The target is dynein light chain from Mesangiospermae.

Target sequence: MVVEARKSVSHVETNLASVVAFLQVKVMVADMPGFMQVHAFRCARRTYDSLEKFSSKHMAYNMKKEFDKVYGPAWHCIVGSNFGSFVTHATGCFLYFSMEKLYILLFKTKVQKATD

Starting nanobody, numbered sequentially along the chain: EVQLQASGGGFVQPGGSLRLSCAASGYTVSTYTMGWFRQAPGKEREFVSAIYGRRSGSTYYADSVKGRFTISRDNSKNTVYLQMNSLRAEDTATYYCAPIRITLSGPYPFTVDYWGQGTQVTVSS

This is the structural model for those sequences.
């Protein structure tokens, strides 16, 4: 039987702590506003769960594309189970977290076109 | 047409066990994140458990049921289950299954677009 669509009155809200617990993410390092962190976690979970075959490249692409679209370029995203990193990033635009044994690095740099 | 039918409810004494089933038609349960929810009289519907879709198979439980309830999926029967052990009076509710869609914005981290009929679980001595 199909019932009419409706919004759930959920006990899980979009505050940072609730989202981290529900989406089963662990934040390693953050220099990023809470609402942007929540956006990143939702994007990561939705991408991971929706892909028929997991691809870290597809996940990184989807996250970067979403963040470029919503917050402006230039975002960068790295997804892997084991990597070292050291990056320079715009203030308030850096997030390093894990989900499903993957580590996800997401950060923004200033776009500056070469003079040509 | 999408249909969701939760079943397997009943009357049980405290400490007892029940297994709920959620049969779906019109889509494949292994593709989506599937959730169990419950609503006690006079209360709002609350999240119980989820099994994450596709490749993950990870599970998540509300604190109130962790360790007592187990969500699982049988793809050959296109069915999701909720094994409920060590039942308590506070577990009395109508239980619903539903596909969960993770949202990118809005006040909640997910939404449920469609609800099926629920199944009643009553835990009382």
């Amino acid at each position: 039987m199909v019932v009419e669509a409706r919004k759930s009155v959920s006990h899980v809200e979009t505050n940072l702590a609730s989202v981290v617990a529900f989406l089963q993410v662990k934040v390693m390092v953050a220099d990023m506003p809470g609402f942007m962190q929540v956006h990143a976690f939702r994007c990561a979970r939705r991408t991971y769960d929706s892909l028929e075959k997991f691809s870290s490249k597809h996940m990184a692409y989807n996250m970067k594309k979403e963040f470029d679209k919503v917050y402006g370029p230039a975002w960068h995203c790295i997804v892997g189970s084991n990597f070292g990193s050291f990056v320079t990033h715009a203030t308030g635009c850096f997030l390093y977290f894990s989900m499903e044994k993957l580590y996800i690095l997401l950060f923004k740099t200033k776009v500056q076109k070469a003079t040509d | 047409e999408v249909q969701l039918q939760a079943s397997g409810g009943g009357f049980v004494q405290p400490g007892g066990s029940l297994r709920l089933s959620c049969a779906a038609s019109g889509y494949t349960v292994s593709t989506y994140t599937m959730g169990w929810f419950r609503q006690a009289p006079g209360k709002e519907r609350e999240f119980v458990s989820a099994i994450y879709g596709r490749r993950s198979g990870s599970t998540y439980y509300a604190d109130s049921v962790k360790g007592r309830f187990t969500i699982s999926r049988d793809n050959s029967k296109n069915t999701v289950y909720l094994q409920m052990n060590s039942l308590r009076a506070e577990d009395t509710a109508t239980y619903y299954c539903a596909p969960i869609r993770i949202t990118l914005s809005g006040p909640y981290p997910f939404t449920v677009d469609y609800w099926g009929q629920g199944t009643q679980v009553t835990v009382s001595s």

All structures here are predictions, and each binding outcome is computed from them rather than measured.

## Candidate 1: Pro109Leu

With Pro109Leu in the binder's CDR3, predicted affinity is higher. Proline rests against target Val12, Glu13 and Phe22. Leucine keeps Val12 and Phe22, gives up Glu13 and reaches Val19 and Arg42, which suggests that it fills this largely hydrophobic patch better. Hydrogen bonds also appear from binder Thr33 to target Asp49 and from binder Arg54 to the backbone of target Glu52. This candidate becomes the current lead.

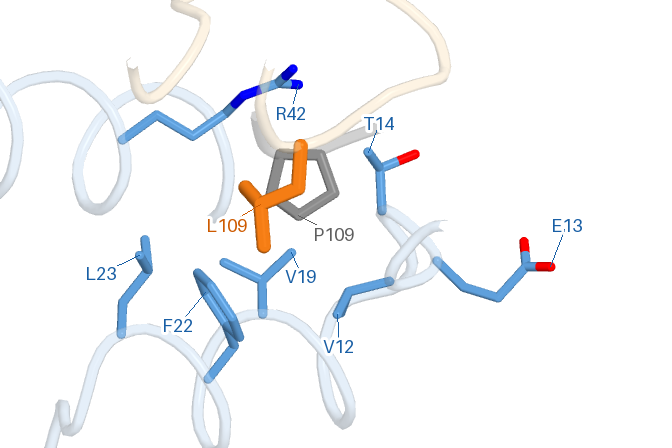
Pro109Leu, with the old side chain in gray, the new one in orange and target residues, including Val12, Val19, Phe22 and Arg42, in blue. In every panel, a dashed line is a polar contact in that particular model; the text goes by what most predictions agree on, which may be fewer bonds.

## Candidate 2: Arg55Val

The CDR2 mutation Arg55Val leaves predicted binding essentially unchanged. In the current lead, arginine only grazes target Tyr48, and valine does the same. Neither the length nor the positive charge of arginine seems necessary here, but the mutation offers no gain and is not kept.

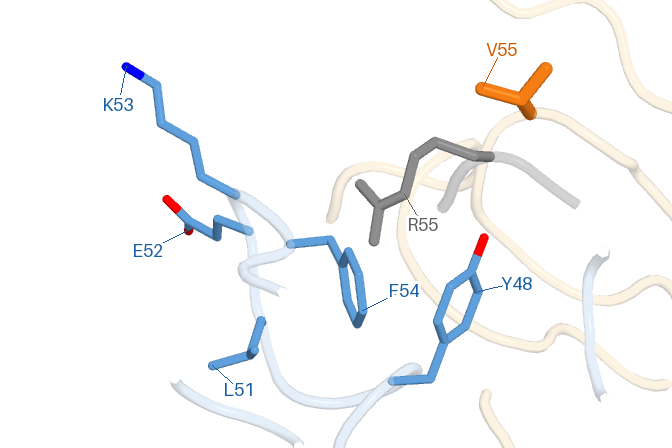
Arg55Val beside target Tyr48 and the stretch from Leu51 to Phe54.

## Candidate 3: Leu109Phe

Leu109Phe in CDR3 is predicted to be very harmful. Phenylalanine still meets target Val12 and Val19, but trades Phe22 and Arg42 for the loop residues Glu13 and Thr14. A backbone hydrogen bond between binder Arg45 and target Ser10 also disappears, while binder Ser58 gains a hydrogen bond to target Gln24. The rigid ring may be too bulky to sit where leucine does, so shape appears to matter as well as hydrophobicity. Leu109 stays.

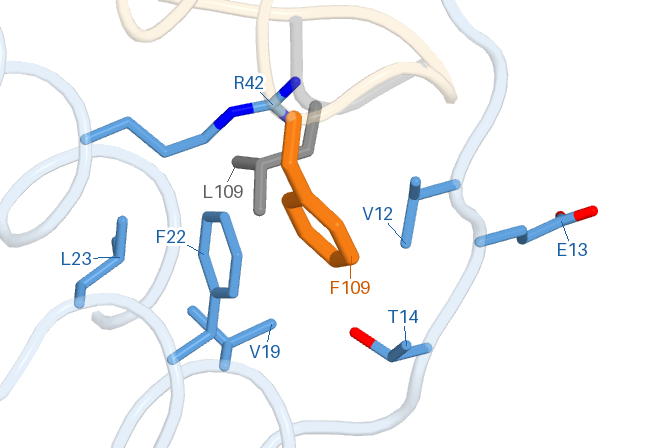
Leu109Phe among target Val12, Glu13, Thr14, Val19, Phe22 and Arg42.

## Candidate 4: Ser105Tyr

The candidate carrying Ser105Tyr in CDR3 is predicted to bind more tightly. Both residues hydrogen-bond to target Arg42 through their backbone, but tyrosine also forms a hydrogen bond with Glu66 on a target helix. Its ring holds a hydroxyl much farther out than serine can, and that reach is a likely source of the gain. Neighbouring binder Leu104 also picks up contact with target Arg42. Tyr105 joins Leu109 in the current lead.

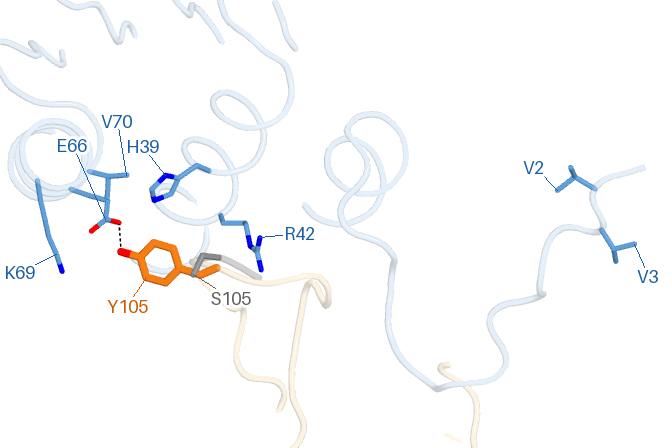
Ser105Tyr with target residues including His39, Arg42, Glu66, Lys69 and Val70.

## Candidate 5: Thr31Ser

Predicted affinity stays about level with Thr31Ser in CDR1. Either residue makes only marginal contact with target Asp49, so threonine's methyl group appears to add little. Binder Leu104 loses contact with target Arg42, and binder Phe110 with target Val12, at no evident cost. The current lead keeps Thr31.

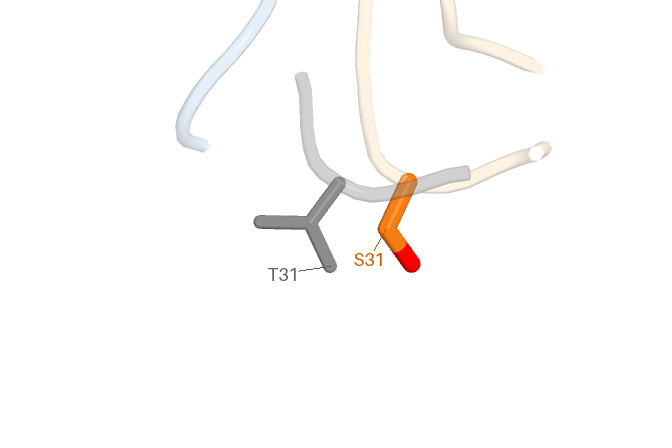
Thr31Ser, with no target residue near enough to be drawn.

## Candidate 6: Pro107Lys

Pro107Lys in CDR3 is predicted to be harmless, though without benefit. Proline skims target Val12, Glu13 and Thr14, whereas lysine forms a hydrogen bond to Thr14 through its backbone, leaving its charged tip unused. Elsewhere, binder Arg55 gains interactions with target Tyr48 and Leu51, while binder Arg45, Arg54 and Tyr108 lose interactions with target Ser10, Leu51 and His11, respectively. These shifts may offset one another. Pro107 is retained.

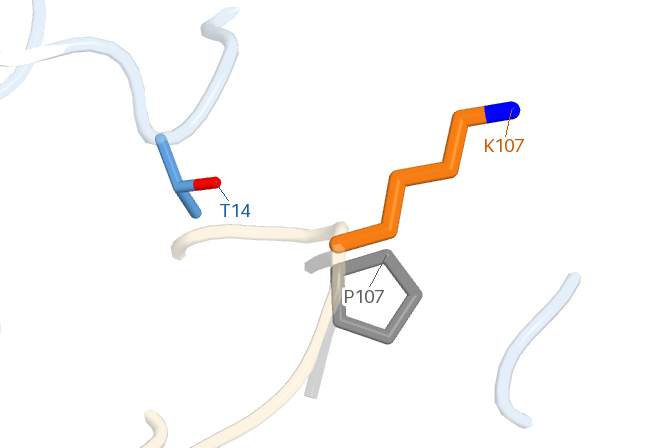
Pro107Lys next to target Thr14.

## Candidate 7: Thr111Ile

Thr111Ile, also in CDR3, makes no appreciable difference to predicted binding. Threonine has no consistent partner on the target. Isoleucine lies against target Glu4, but a charged loop residue probably offers little to a hydrophobic side chain. The contact between binder Leu104 and target Arg42 is lost as well. The mutation is not carried forward.

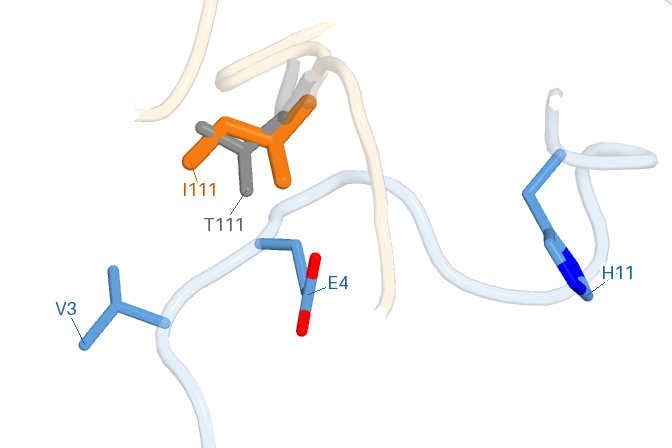
Thr111Ile near target Val3, Glu4 and His11.

## Candidate 8: Tyr52Trp

With Tyr52Trp in CDR2, the nanobody is predicted to bind about as tightly as the current lead. Tyrosine hydrogen-bonds to the backbone of target Phe22 and sits against Phe22, Gln24 and Arg45 of the target. Tryptophan loses that bond and exchanges Gln24 for Leu23. Added nonpolar contact may compensate for the missing hydroxyl. Tyr52 remains.

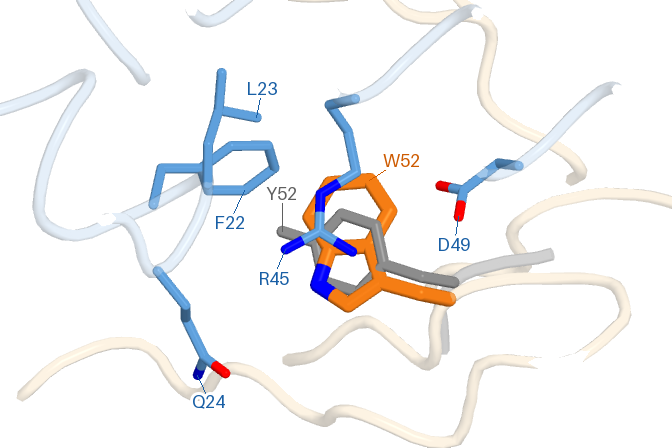
Tyr52Trp against target Phe22, Leu23, Gln24, Arg45 and Asp49.

## Candidate 9: Gly53His

Predicted binding is effectively unchanged by Gly53His in CDR2. Histidine turns glycine's faint contact with target Asp49 into a fuller one. Next door, however, binder Arg54 loses its hydrogen bond to the backbone of target Leu51 and its packing against Leu51 and Glu52. The added side chain seems to gain contact at its neighbour's expense, and the current lead keeps Gly53.

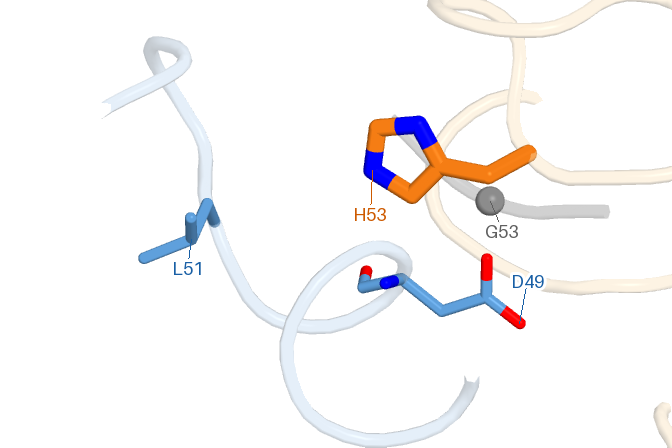
Gly53His beside target Asp49 and Leu51.

## Candidate 10: Tyr108Ala

The CDR3 mutation Tyr108Ala is predicted to be harmless. Removing the ring ends its contacts with target Lys7 and His11, but the hydrogen bond from this position's backbone to target Arg42 survives. The main chain may therefore matter more here than the side chain. With nothing gained, Tyr108 stays.

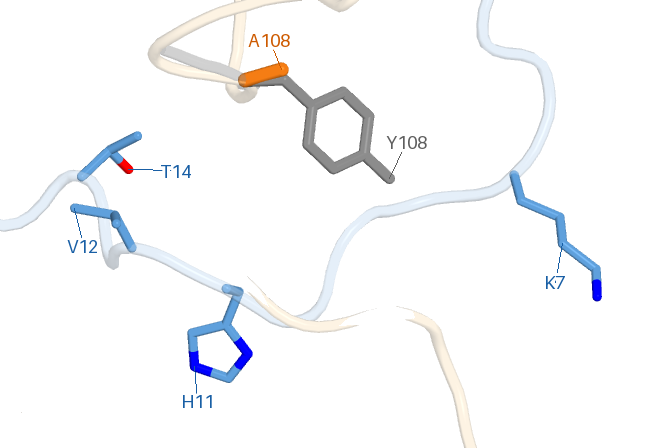
Tyr108Ala with target Lys7, His11, Val12 and Thr14.

## Candidate 11: Tyr105Val

Predicted binding is weaker with Tyr105Val in CDR3. Valine preserves the backbone hydrogen bond to target Arg42, but its short, nonpolar side chain cannot replace tyrosine's bond to target Glu66, which plausibly explains the decline. Binder Leu104 also loses contact with target Arg42, while binder Phe110 gains contact with target Val9. The mutation is dropped.

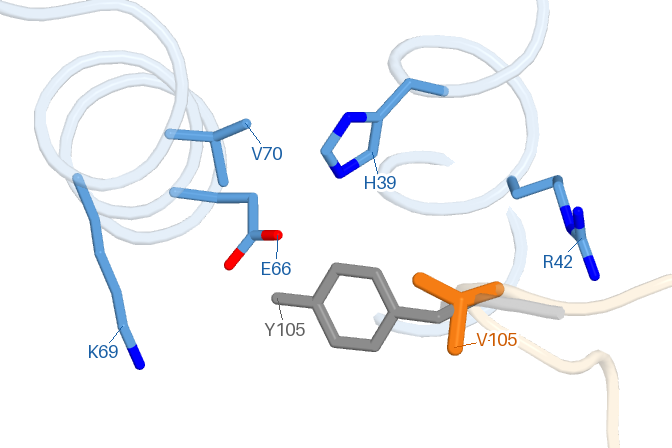
Tyr105Val near target His39, Arg42, Glu66, Lys69 and Val70.

## Candidate 12: Leu104Asp

Predicted affinity is far lower with Leu104Asp in CDR3. Leucine lies along a target helix, touching Arg42, Cys43 and Arg46. Aspartate keeps only Arg46, with which it forms a salt bridge. Despite the positive charges nearby, the cysteine and the aliphatic stems of the arginines probably present a nonpolar surface. The salt bridge seems unable to repay the lost packing and the cost of drawing a carboxylate out of water. Leu104 is retained.

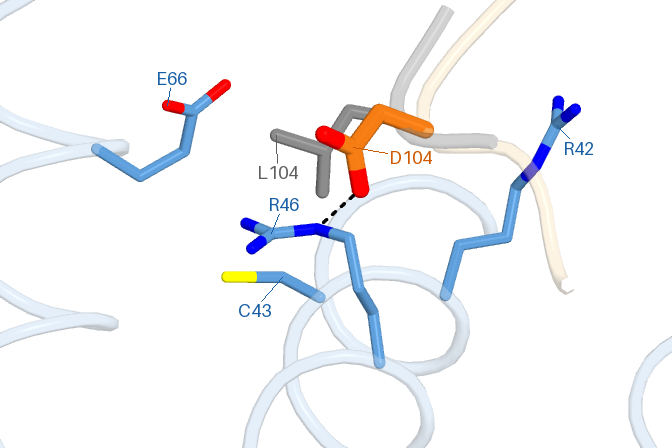
Leu104Asp with target Arg42, Cys43, Arg46 and Glu66.

## Candidate 13: Ser56Ile

Ser56Ile in CDR2 leaves predicted affinity much as it was. Serine touches and hydrogen-bonds to target Glu100, while isoleucine merely brushes target Lys101. Contacts from binder Leu104 to target Arg42 and from binder Phe110 to target Val12 also lapse. The contacts do not explain why these losses are tolerated, though water can often replace an exposed hydrogen bond. The current lead keeps Ser56.

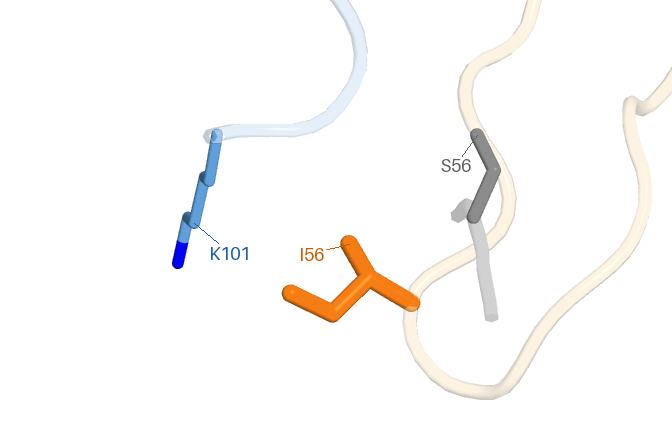
Ser56Ile near target Lys101, with the old binder superimposed on the new pose.

## Candidate 14: Tyr105Thr

The nanobody with Tyr105Thr in CDR3 is predicted to bind more weakly. The backbone bond to target Arg42 persists, but the bond to target Glu66 goes, as does the contact of binder Leu104 with Arg42. Serine, valine and threonine all fare worse than tyrosine here, suggesting that a hydroxyl helps only on a side chain long enough to reach the glutamate. Tyr105 stays.

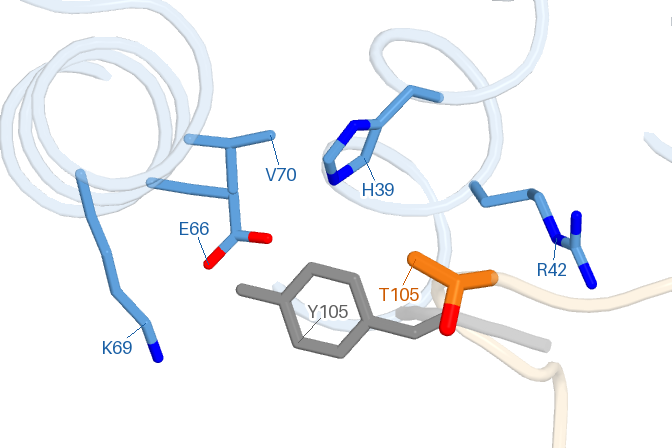
Tyr105Thr beside target His39, Arg42, Glu66, Lys69 and Val70.

## Candidate 15: Ile102Phe

Predicted binding is improved by Ile102Phe in CDR3. In the current lead, isoleucine contacts only target Leu23, whereas phenylalanine spans target Phe22, Leu23, Arg45 and Asp49. Its broad ring probably suits a surface of aromatic, aliphatic and arginine side chains. Binder Arg54 also gains a hydrogen bond to the backbone of target Tyr48. The gains apparently outweigh the loss of hydrogen bonds from binder Arg45, Ser58 and Thr59 to target Ser10, Glu100 and Gln24, respectively. Phe102 is carried forward.

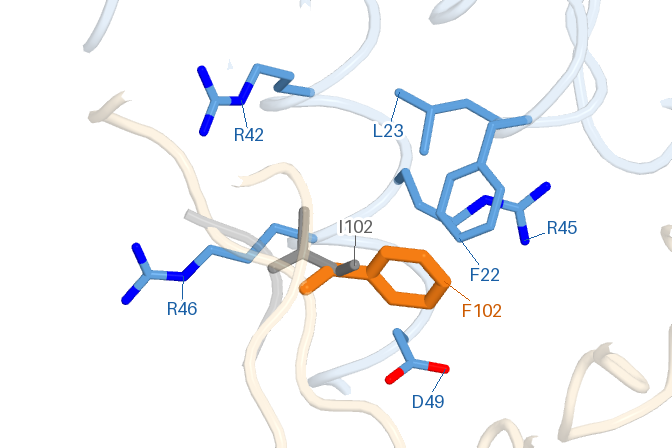
Ile102Phe among target Phe22, Leu23, Arg42, Arg45, Arg46 and Asp49.

## The final design

The best design combines Ile102Phe, Ser105Tyr and Pro109Leu. Its predicted binding is far stronger than that of the starting nanobody, and its interface is modelled with confidence.

Final sequence: EVQLQASGGGFVQPGGSLRLSCAASGYTVSTYTMGWFRQAPGKEREFVSAIYGRRSGSTYYADSVKGRFTISRDNSKNTVYLQMNSLRAEDTATYYCAPIRFTLYGPYLFTVDYWGQGTQVTVSS

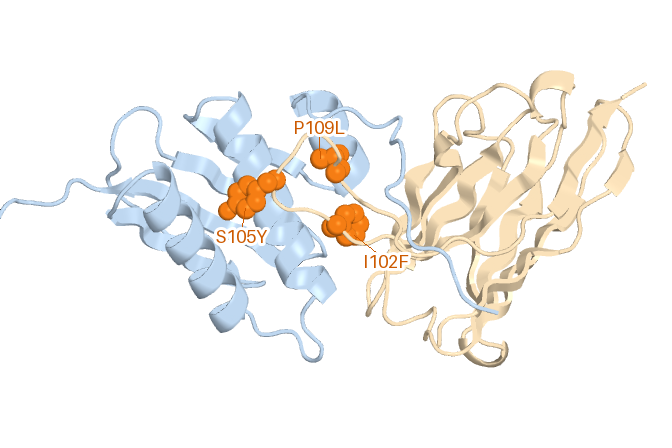
The whole final complex, with the target in pale blue, the binder in pale orange and the side chains of binder Phe102, Tyr105 and Leu109 as orange spheres.

## What this target wants from a binder

The predictions favor a CDR3 that fits closely around target Phe22 and Arg42. On the binder, that means phenylalanine at 102 to span target Phe22 and Arg45, leucine at 104 against the helix at target Cys43, tyrosine at 105 to reach target Glu66, and leucine at 109 among target Val12, Val19 and Phe22.

In the final model, target Arg42 hydrogen-bonds to the backbone of binder residues 103, 105, 106 and 108, so this loop shape looks worth preserving. Binder Phe47, Tyr60 and Phe110 also meet target Phe22, although no mutation tests them. Either tyrosine or tryptophan serves at binder position 52, and the single substitutions tried at 31, 53, 55, 56, 107, 108 and 111 change predicted binding little.

The predictions disfavor phenylalanine at binder position 109, short side chains at 105, and aspartate at 104, even though it forms a salt bridge there.